Target, a DUF4352 domain-containing protein from Streptomyces kronopolitis: MEPSETPAKTPLVAVGKSGTYTAEDSATHVKTKMQITLKDVRTVSPSEINTTSKPKGQFVVLTLTVKNIGNKDGGFHPYGLMKWEDTQTAEQDASTLEKTDVGQDIDATYRPGQNVTGDVVLDVPRMGGKVNFYDGLAAASLSFELPAD

Starting binder, a nanobody numbered sequentially along its chain: QVKLEESGGGLVQAGGSLRLSCAASERLSDNSLVAWFRQAPGAEREFVAVIAWNSDDSYYADSVKGRFTISRDNAKVTVYLQMNNLKREDTAVYFCAVALGYPGFRKAEGYDYWGQGTQVTVSS

The predicted pose of the binder on its target:
Amino acid sequence: MEPSETPAKTPLVAVGKSGTYTAEDSATHVKTKMQITLKDVRTVSPSEINTTSKPKGQFVVLTLTVKNIGNKDGGFHPYGLMKWEDTQTAEQDASTLEKTDVGQDIDATYRPGQNVTGDVVLDVPRMGGKVNFYDGLAAASLSFELPAD
Amino acid sequence: QVKLEESGGGLVQAGGSLRLSCAASERLSDNSLVAWFRQAPGAEREFVAVIAWNSDDSYYADSVKGRFTISRDNAKVTVYLQMNNLKREDTAVYFCAVALGYPGFRKAEGYDYWGQGTQVTVSS
């Protein structure tokens, strides 16, 4: 009997950097390693992403490369799993259902070796802080640093 | 086991409007997504629009943006699709679908429950 609950520090991924995490399918419990590179972070207006929706704060686009570096299929489905915080603001939902017209649809299941570069559109109060990504777990799998203005 | 019943389809002239309804047989969890898909004869099902059950977050296929509006009424456990300025290309069977959780929401494979569909026919 060797239950291990060693808390690992969530990797903080800055622009231009990559982090890895183990994805787990909630139904089958199949695990696979995933790598996410944070390629860019930018603010956008609703018109720039062709939406009639208004953000509660402001729209921020993360350009990510998501790669399956394991040997089993793995999913990346960010809606509902991205939460923003900074030193002054308690964690809050940042997910949107919005997408840009650029790149491929990143919300997908990835076979071993597949990678896709595309955008995630978030709604945050301001630049700065970090976005915590929860892959179905209580602890964040990765965090993404938002540059300060 | 969620059962979905679509209504509101029919025949309409181009430029006209229809409102589709999708009633669910039981309460949906807060993590649910409700979407409309459509399928023209000989084609694969095509994503139309989605709304989150716990918020007003929504998203539309490019072909319907500005013309279609998805909305929800949690008390009636019902999702609506208001379709304005209809075009002949909108002719299809429209399906309501529910996903428990947030799988790839723009693809049919991400949805757990489906209605039987309602026909929309747009004439010139």

All structures and effects on binding described here are computed predictions, not measurements.

## Variant 1: positions 59 and 103

When the binder receives glycine in place of Tyr59 (CDR2) and arginine in place of Pro103 (CDR3), its predicted affinity rises. Tyr59 lies against target Leu97, Glu98 and Lys99, whereas glycine only grazes Leu97. Position 103 stays at the fringe of target His77 and Asp107. Elsewhere, binder Val50 now meets target Leu97, and binder Asp62 forms a salt bridge with target Lys99. Removing the ring may let the surfaces settle differently, but neither substitution can be credited alone. Both enter the parent sequence, the best design so far.

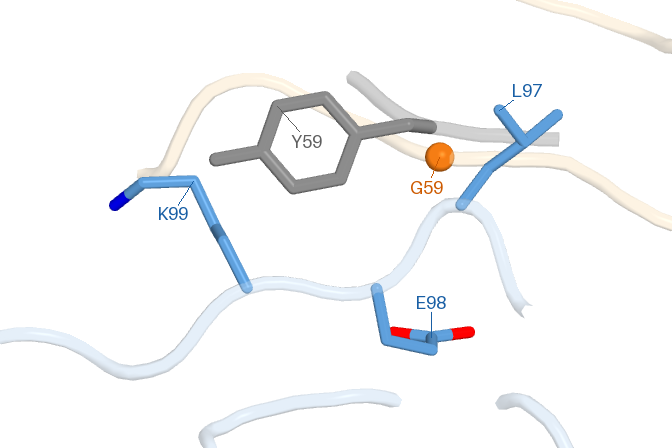
Glycine in place of Tyr59 near target Leu97, Glu98 and Lys99, with the old side chain gray, the new residue orange and the target residues blue. Throughout, dashed lines are the polar contacts of just the one model drawn; the text goes by what most predictions agree on, which may be fewer bonds.

## Variant 2: positions 57 and 102

Once tyrosine stands in place of Asp57 (CDR2) and serine in place of Tyr102 (CDR3), the binder is expected to grip the target far more loosely than the parent sequence does. Both original residues rest against target Tyr79, and Asp57 also hydrogen-bonds to it. The variant cannot be placed reliably, so its contacts are unknown, although disrupted packing around Tyr79 is a plausible cause. Neither substitution is kept.

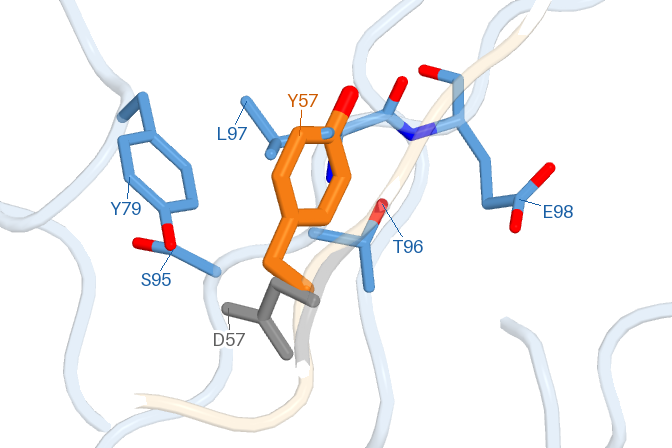
Tyrosine in place of Asp57, overlaid on the parent's pose near target Tyr79 and Ser95 through Glu98.

## Variant 3: position 105

As modelled, isoleucine in place of Phe105 (CDR3) probably enhances recognition of the target. Both side chains contact target Leu97, but Ile105 adds a backbone hydrogen bond to target Asp107. Binder Arg106 gains a hydrogen bond to the Leu97 backbone, and the salt bridge with target Asp105 passes from Arg106 to binder Lys107. The smaller, branched side chain may seat the loop better, and it is carried forward.

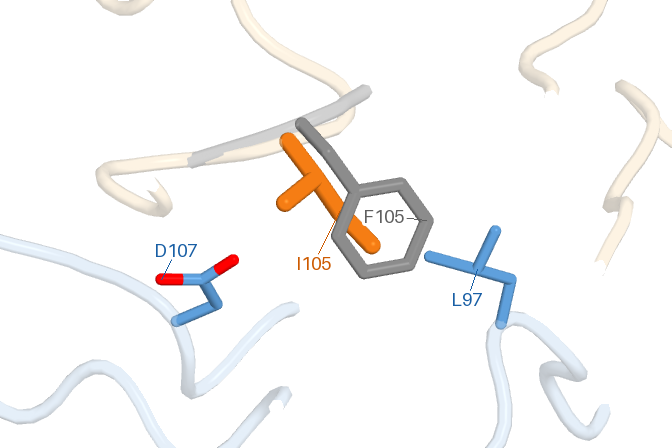
Isoleucine in place of Phe105, with target Leu97 and Asp107.

## Variant 4: positions 102 and 107

In the predictions, isoleucine in place of Tyr102 together with histidine in place of Lys107 (CDR3) appears to compromise binding. Ile102 still meets target Tyr79 but misses Gly80. His107 trades the lysine's salt bridge with target Asp105 for a hydrogen bond and loses contact with target Ala108. The missing ring, the missing charge or both could be responsible. The parent sequence stands.

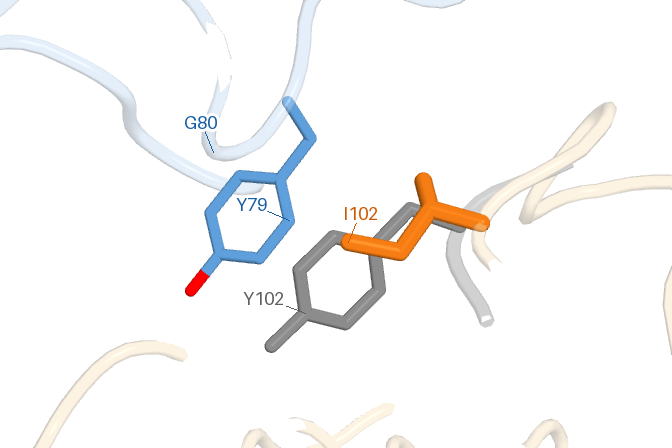
Isoleucine in place of Tyr102, with target Tyr79 and Gly80.

## Variant 5: position 104

Carrying leucine in place of Gly104 (CDR3), the binder forms a predicted interaction that is stronger than that of the parent sequence. Glycine offers only backbone hydrogen bonds, to target His77 and Asp107. Leucine keeps the second and lays its side chain against target His77 and Ala108, while binder Ile105 gains contact with target Tyr79. The added nonpolar packing presumably outweighs the lost hydrogen bond. Leu104 joins the parent sequence.

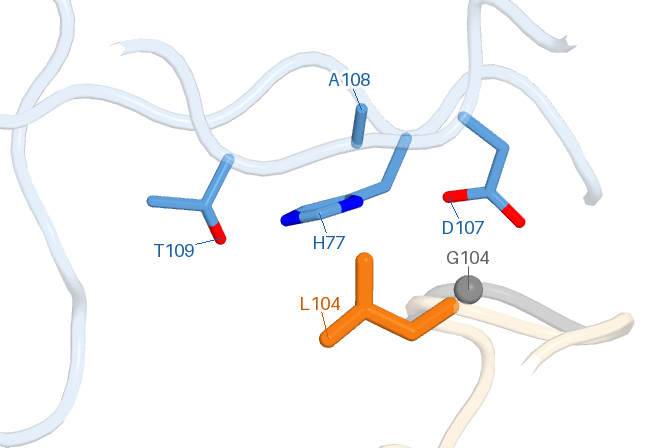
Leucine in place of Gly104, with target His77, Asp107, Ala108 and Thr109.

## Variant 6: position 105

With arginine in place of Ile105, the design ends up a much weaker binder in the computed complex. Arginine still contacts target Tyr79 and Leu97. It also hydrogen-bonds to the backbone of target Thr96 and forms a salt bridge with target Asp107, but the backbone hydrogen bond to Asp107 disappears. The new polar contacts may not repay that loss and the cost of drawing a charge out of water into a hydrophobic patch. Ile105 is retained.

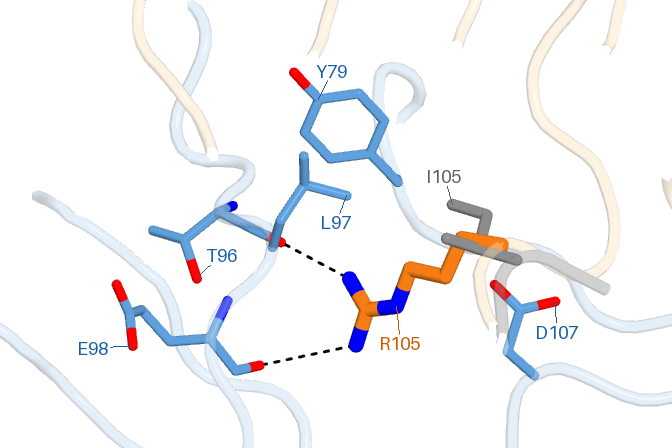
Arginine in place of Ile105, with target Tyr79, Thr96, Leu97 and Asp107.

## Variant 7: position 106

When leucine is put in place of Arg106 (CDR3), predicted affinity falls sharply. The arginine hydrogen-bonds to the backbone of target Leu97 and lies along target Lys99. A leucine side chain cannot donate that bond, and its branched shape may fit poorly here, but the variant's placement is too uncertain to confirm either explanation. The substitution is dropped.

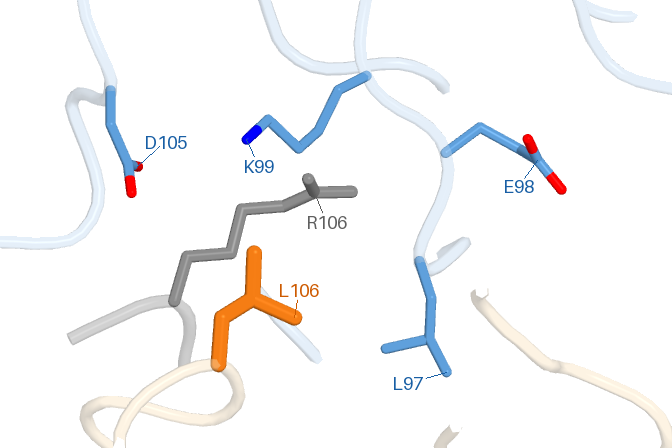
Leucine in place of Arg106, with target Leu97, Glu98, Lys99 and Asp105.

## Variant 8: positions 59 and 105

Once tyrosine returns in place of Gly59 and leucine stands in place of Ile105, the modelled grip is looser than that of the parent sequence. Tyr59 regains its contacts with target Leu97, Glu98 and Lys99, but binder Val50 and Leu105 no longer rest on Leu97. Leu105 does preserve the contact with target Tyr79 and the backbone bond to target Asp107. The result agrees with variant 1 in suggesting that bulk at position 59 keeps Val50 from the target, although the altered branching at 105 could equally be at fault. Neither substitution is kept.

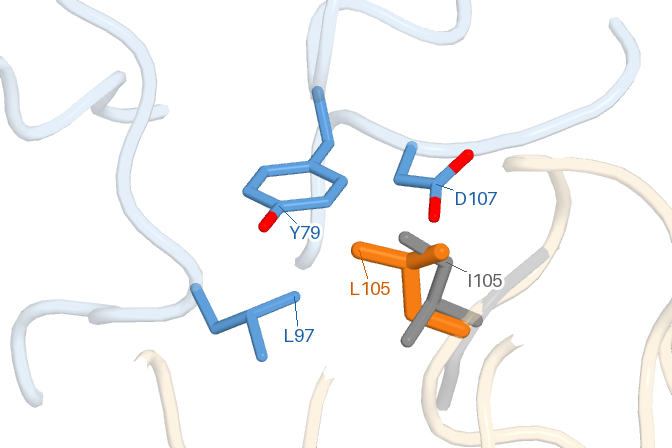
Leucine in place of Ile105, with target Tyr79, Leu97 and Asp107.

## Variant 9: position 107

As modelled, arginine in place of Lys107 probably leaves recognition of the target intact. Both residues form a salt bridge with target Asp105 and a hydrogen bond to the backbone of target Asp107. Arginine also reaches target Ala108 and the Asp105 backbone without evident benefit, which suggests that the shared positive charge matters more. The parent sequence keeps lysine.

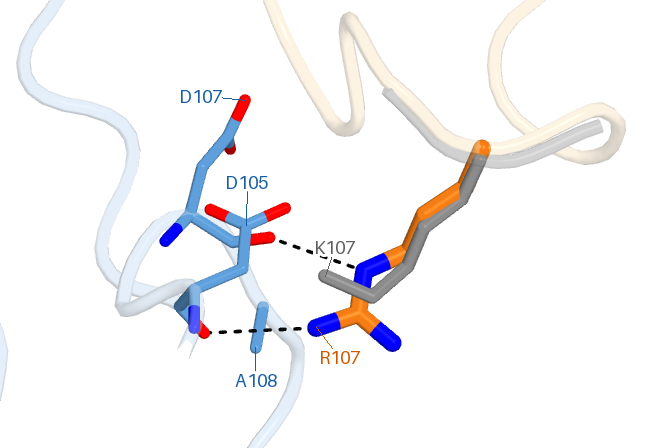
Arginine in place of Lys107, with target Asp105, Asp107 and Ala108.

## Variant 10: position 104

In the predictions, arginine in place of Leu104 appears to compromise binding severely. The backbone bond to target Asp107 survives and a hydrogen bond to target Thr109 forms, but the packing against target His77 and Ala108 is gone. Binder Lys107 also loses its bonds to target Asp105 and Asp107. A long, charged side chain seems to suit this spot poorly and to disturb the neighbouring loop. Leu104 stays.

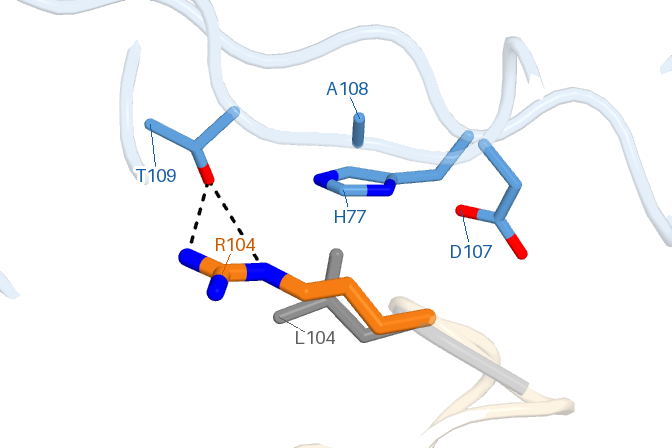
Arginine in place of Leu104, with target His77, Asp107, Ala108 and Thr109.

## Variant 11: position 102

Carrying phenylalanine in place of Tyr102, the binder forms a computed interaction that roughly matches that of the parent sequence. Either ring covers target Tyr79 and Gly80, so the hydroxyl appears dispensable. The losses in variants 2 and 4 are consistent with a need for the ring itself, although each includes a second substitution. Tyrosine is retained.

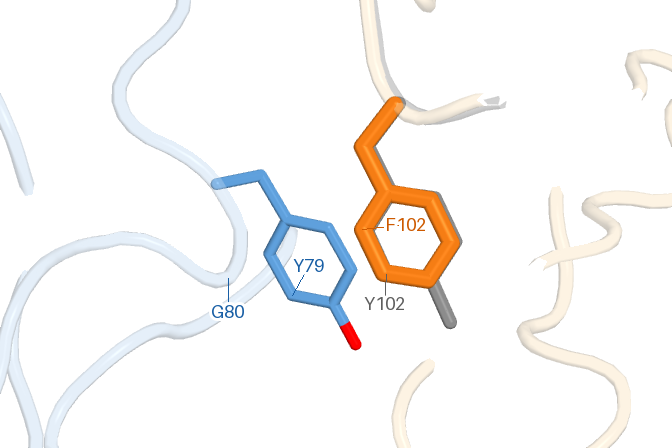
Phenylalanine in place of Tyr102, with target Tyr79 and Gly80.

## Variant 12: position 58

With methionine in place of Ser58 (CDR2), the design is predicted to end up binding much like the parent sequence. Both residues only brush target Leu97 and Glu98, so the longer, nonpolar side chain apparently finds no useful surface to cover. It is not adopted.

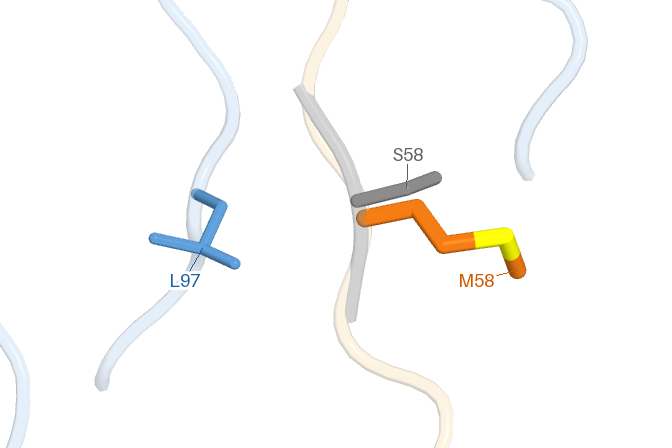
Methionine in place of Ser58, with target Leu97.

## Variant 13: position 104

When threonine is put in place of Leu104, predicted affinity falls. Threonine only skims target His77, Asp107 and Ala108, giving up the leucine's packing and backbone hydrogen bond. Binder Arg103 loses its contact with target His77, and binder Lys107 its salt bridge with target Asp105. Threonine is probably too short and polar to hold this stretch of loop against the target. The parent sequence is unchanged.

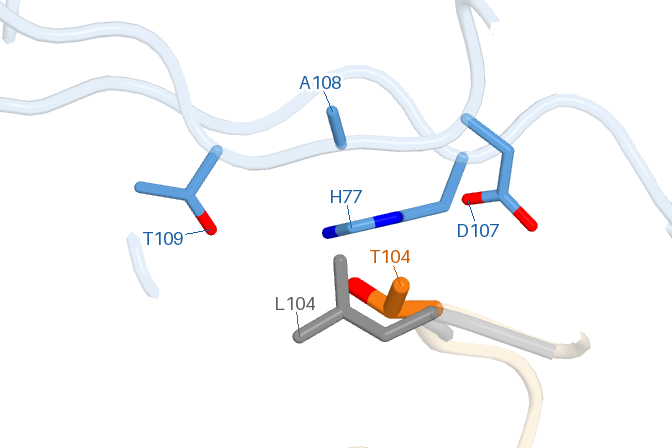
Threonine in place of Leu104, with target His77, Asp107, Ala108 and Thr109.

## Variant 14: position 58

Once isoleucine stands in place of Ser58, the binder is expected to grip the target about as tightly as the parent sequence does. Like serine and methionine, isoleucine makes only marginal contact with target Leu97 and Glu98, suggesting that this side chain contributes little. Serine remains.

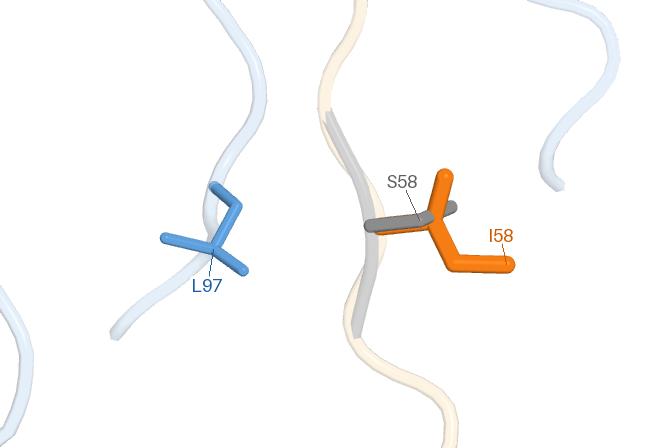
Isoleucine in place of Ser58, with target Leu97.

## Variant 15: position 106

As modelled, glycine in place of Arg106 probably impairs recognition of the target. Glycine makes no lasting contact where arginine engages target Leu97 and Lys99, and binder Lys107 loses its salt bridge with target Asp105. The penalty is smaller than with leucine, which suggests that an ill-fitting side chain costs more here than an absent one. Arg106 is retained.

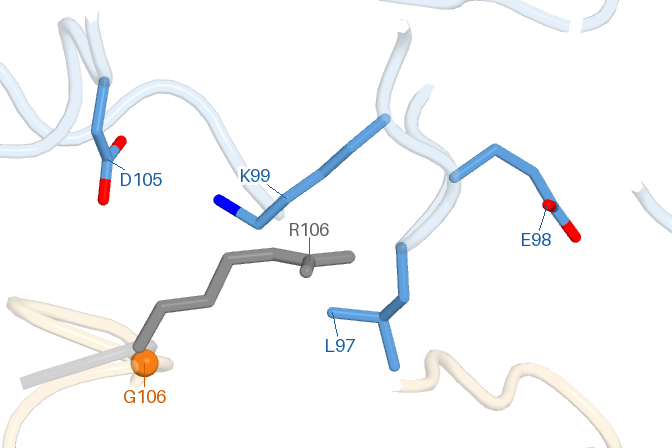
Glycine in place of Arg106, with target Leu97, Glu98, Lys99 and Asp105.

## Resulting design

Variant 5 is the best design overall and is predicted to bind far better than the starting nanobody, with a confidently modelled interface. It carries glycine in place of Tyr59, arginine in place of Pro103, leucine in place of Gly104 and isoleucine in place of Phe105.

Final sequence: QVKLEESGGGLVQAGGSLRLSCAASERLSDNSLVAWFRQAPGAEREFVAVIAWNSDDSGYADSVKGRFTISRDNAKVTVYLQMNNLKREDTAVYFCAVALGYRLIRKAEGYDYWGQGTQVTVSS

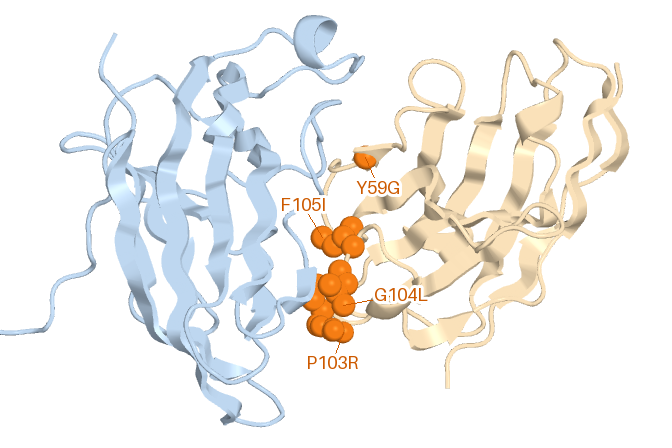
The whole final complex, with the target pale blue, the binder pale orange and the side chains that differ from the start as orange spheres.

## What the target wants from a binder

The predictions favor a CDR3 that combines nonpolar packing with backbone hydrogen bonds across a site made mostly of loops. At binder position 102, either tyrosine or phenylalanine covers target Tyr79 and Gly80. Medium-sized aliphatic residues do best at 104 and 105, with leucine against target His77 and Ala108, isoleucine against target Tyr79 and Leu97, and both backbones bonded to target Asp107. Arginine is favored at 106, where it reaches the target's Leu97 backbone, and either lysine or arginine at 107 pairs with target Asp105.

Outside CDR3, binder Val50 contacts target Leu97, binder Asp57 hydrogen-bonds to target Tyr79, and framework Lys65 bonds to the target backbone, although none is tested alone. Binder Gly59 and Arg103 are supported only as a pair, while position 58 tolerates each residue tried.

The predictions disfavor arginine at binder positions 104 and 105, glycine or threonine at 104, and leucine or glycine at 106. At 104 and 105 in particular, a new hydrogen bond or salt bridge does not make up for the loss of a well-fitted nonpolar side chain.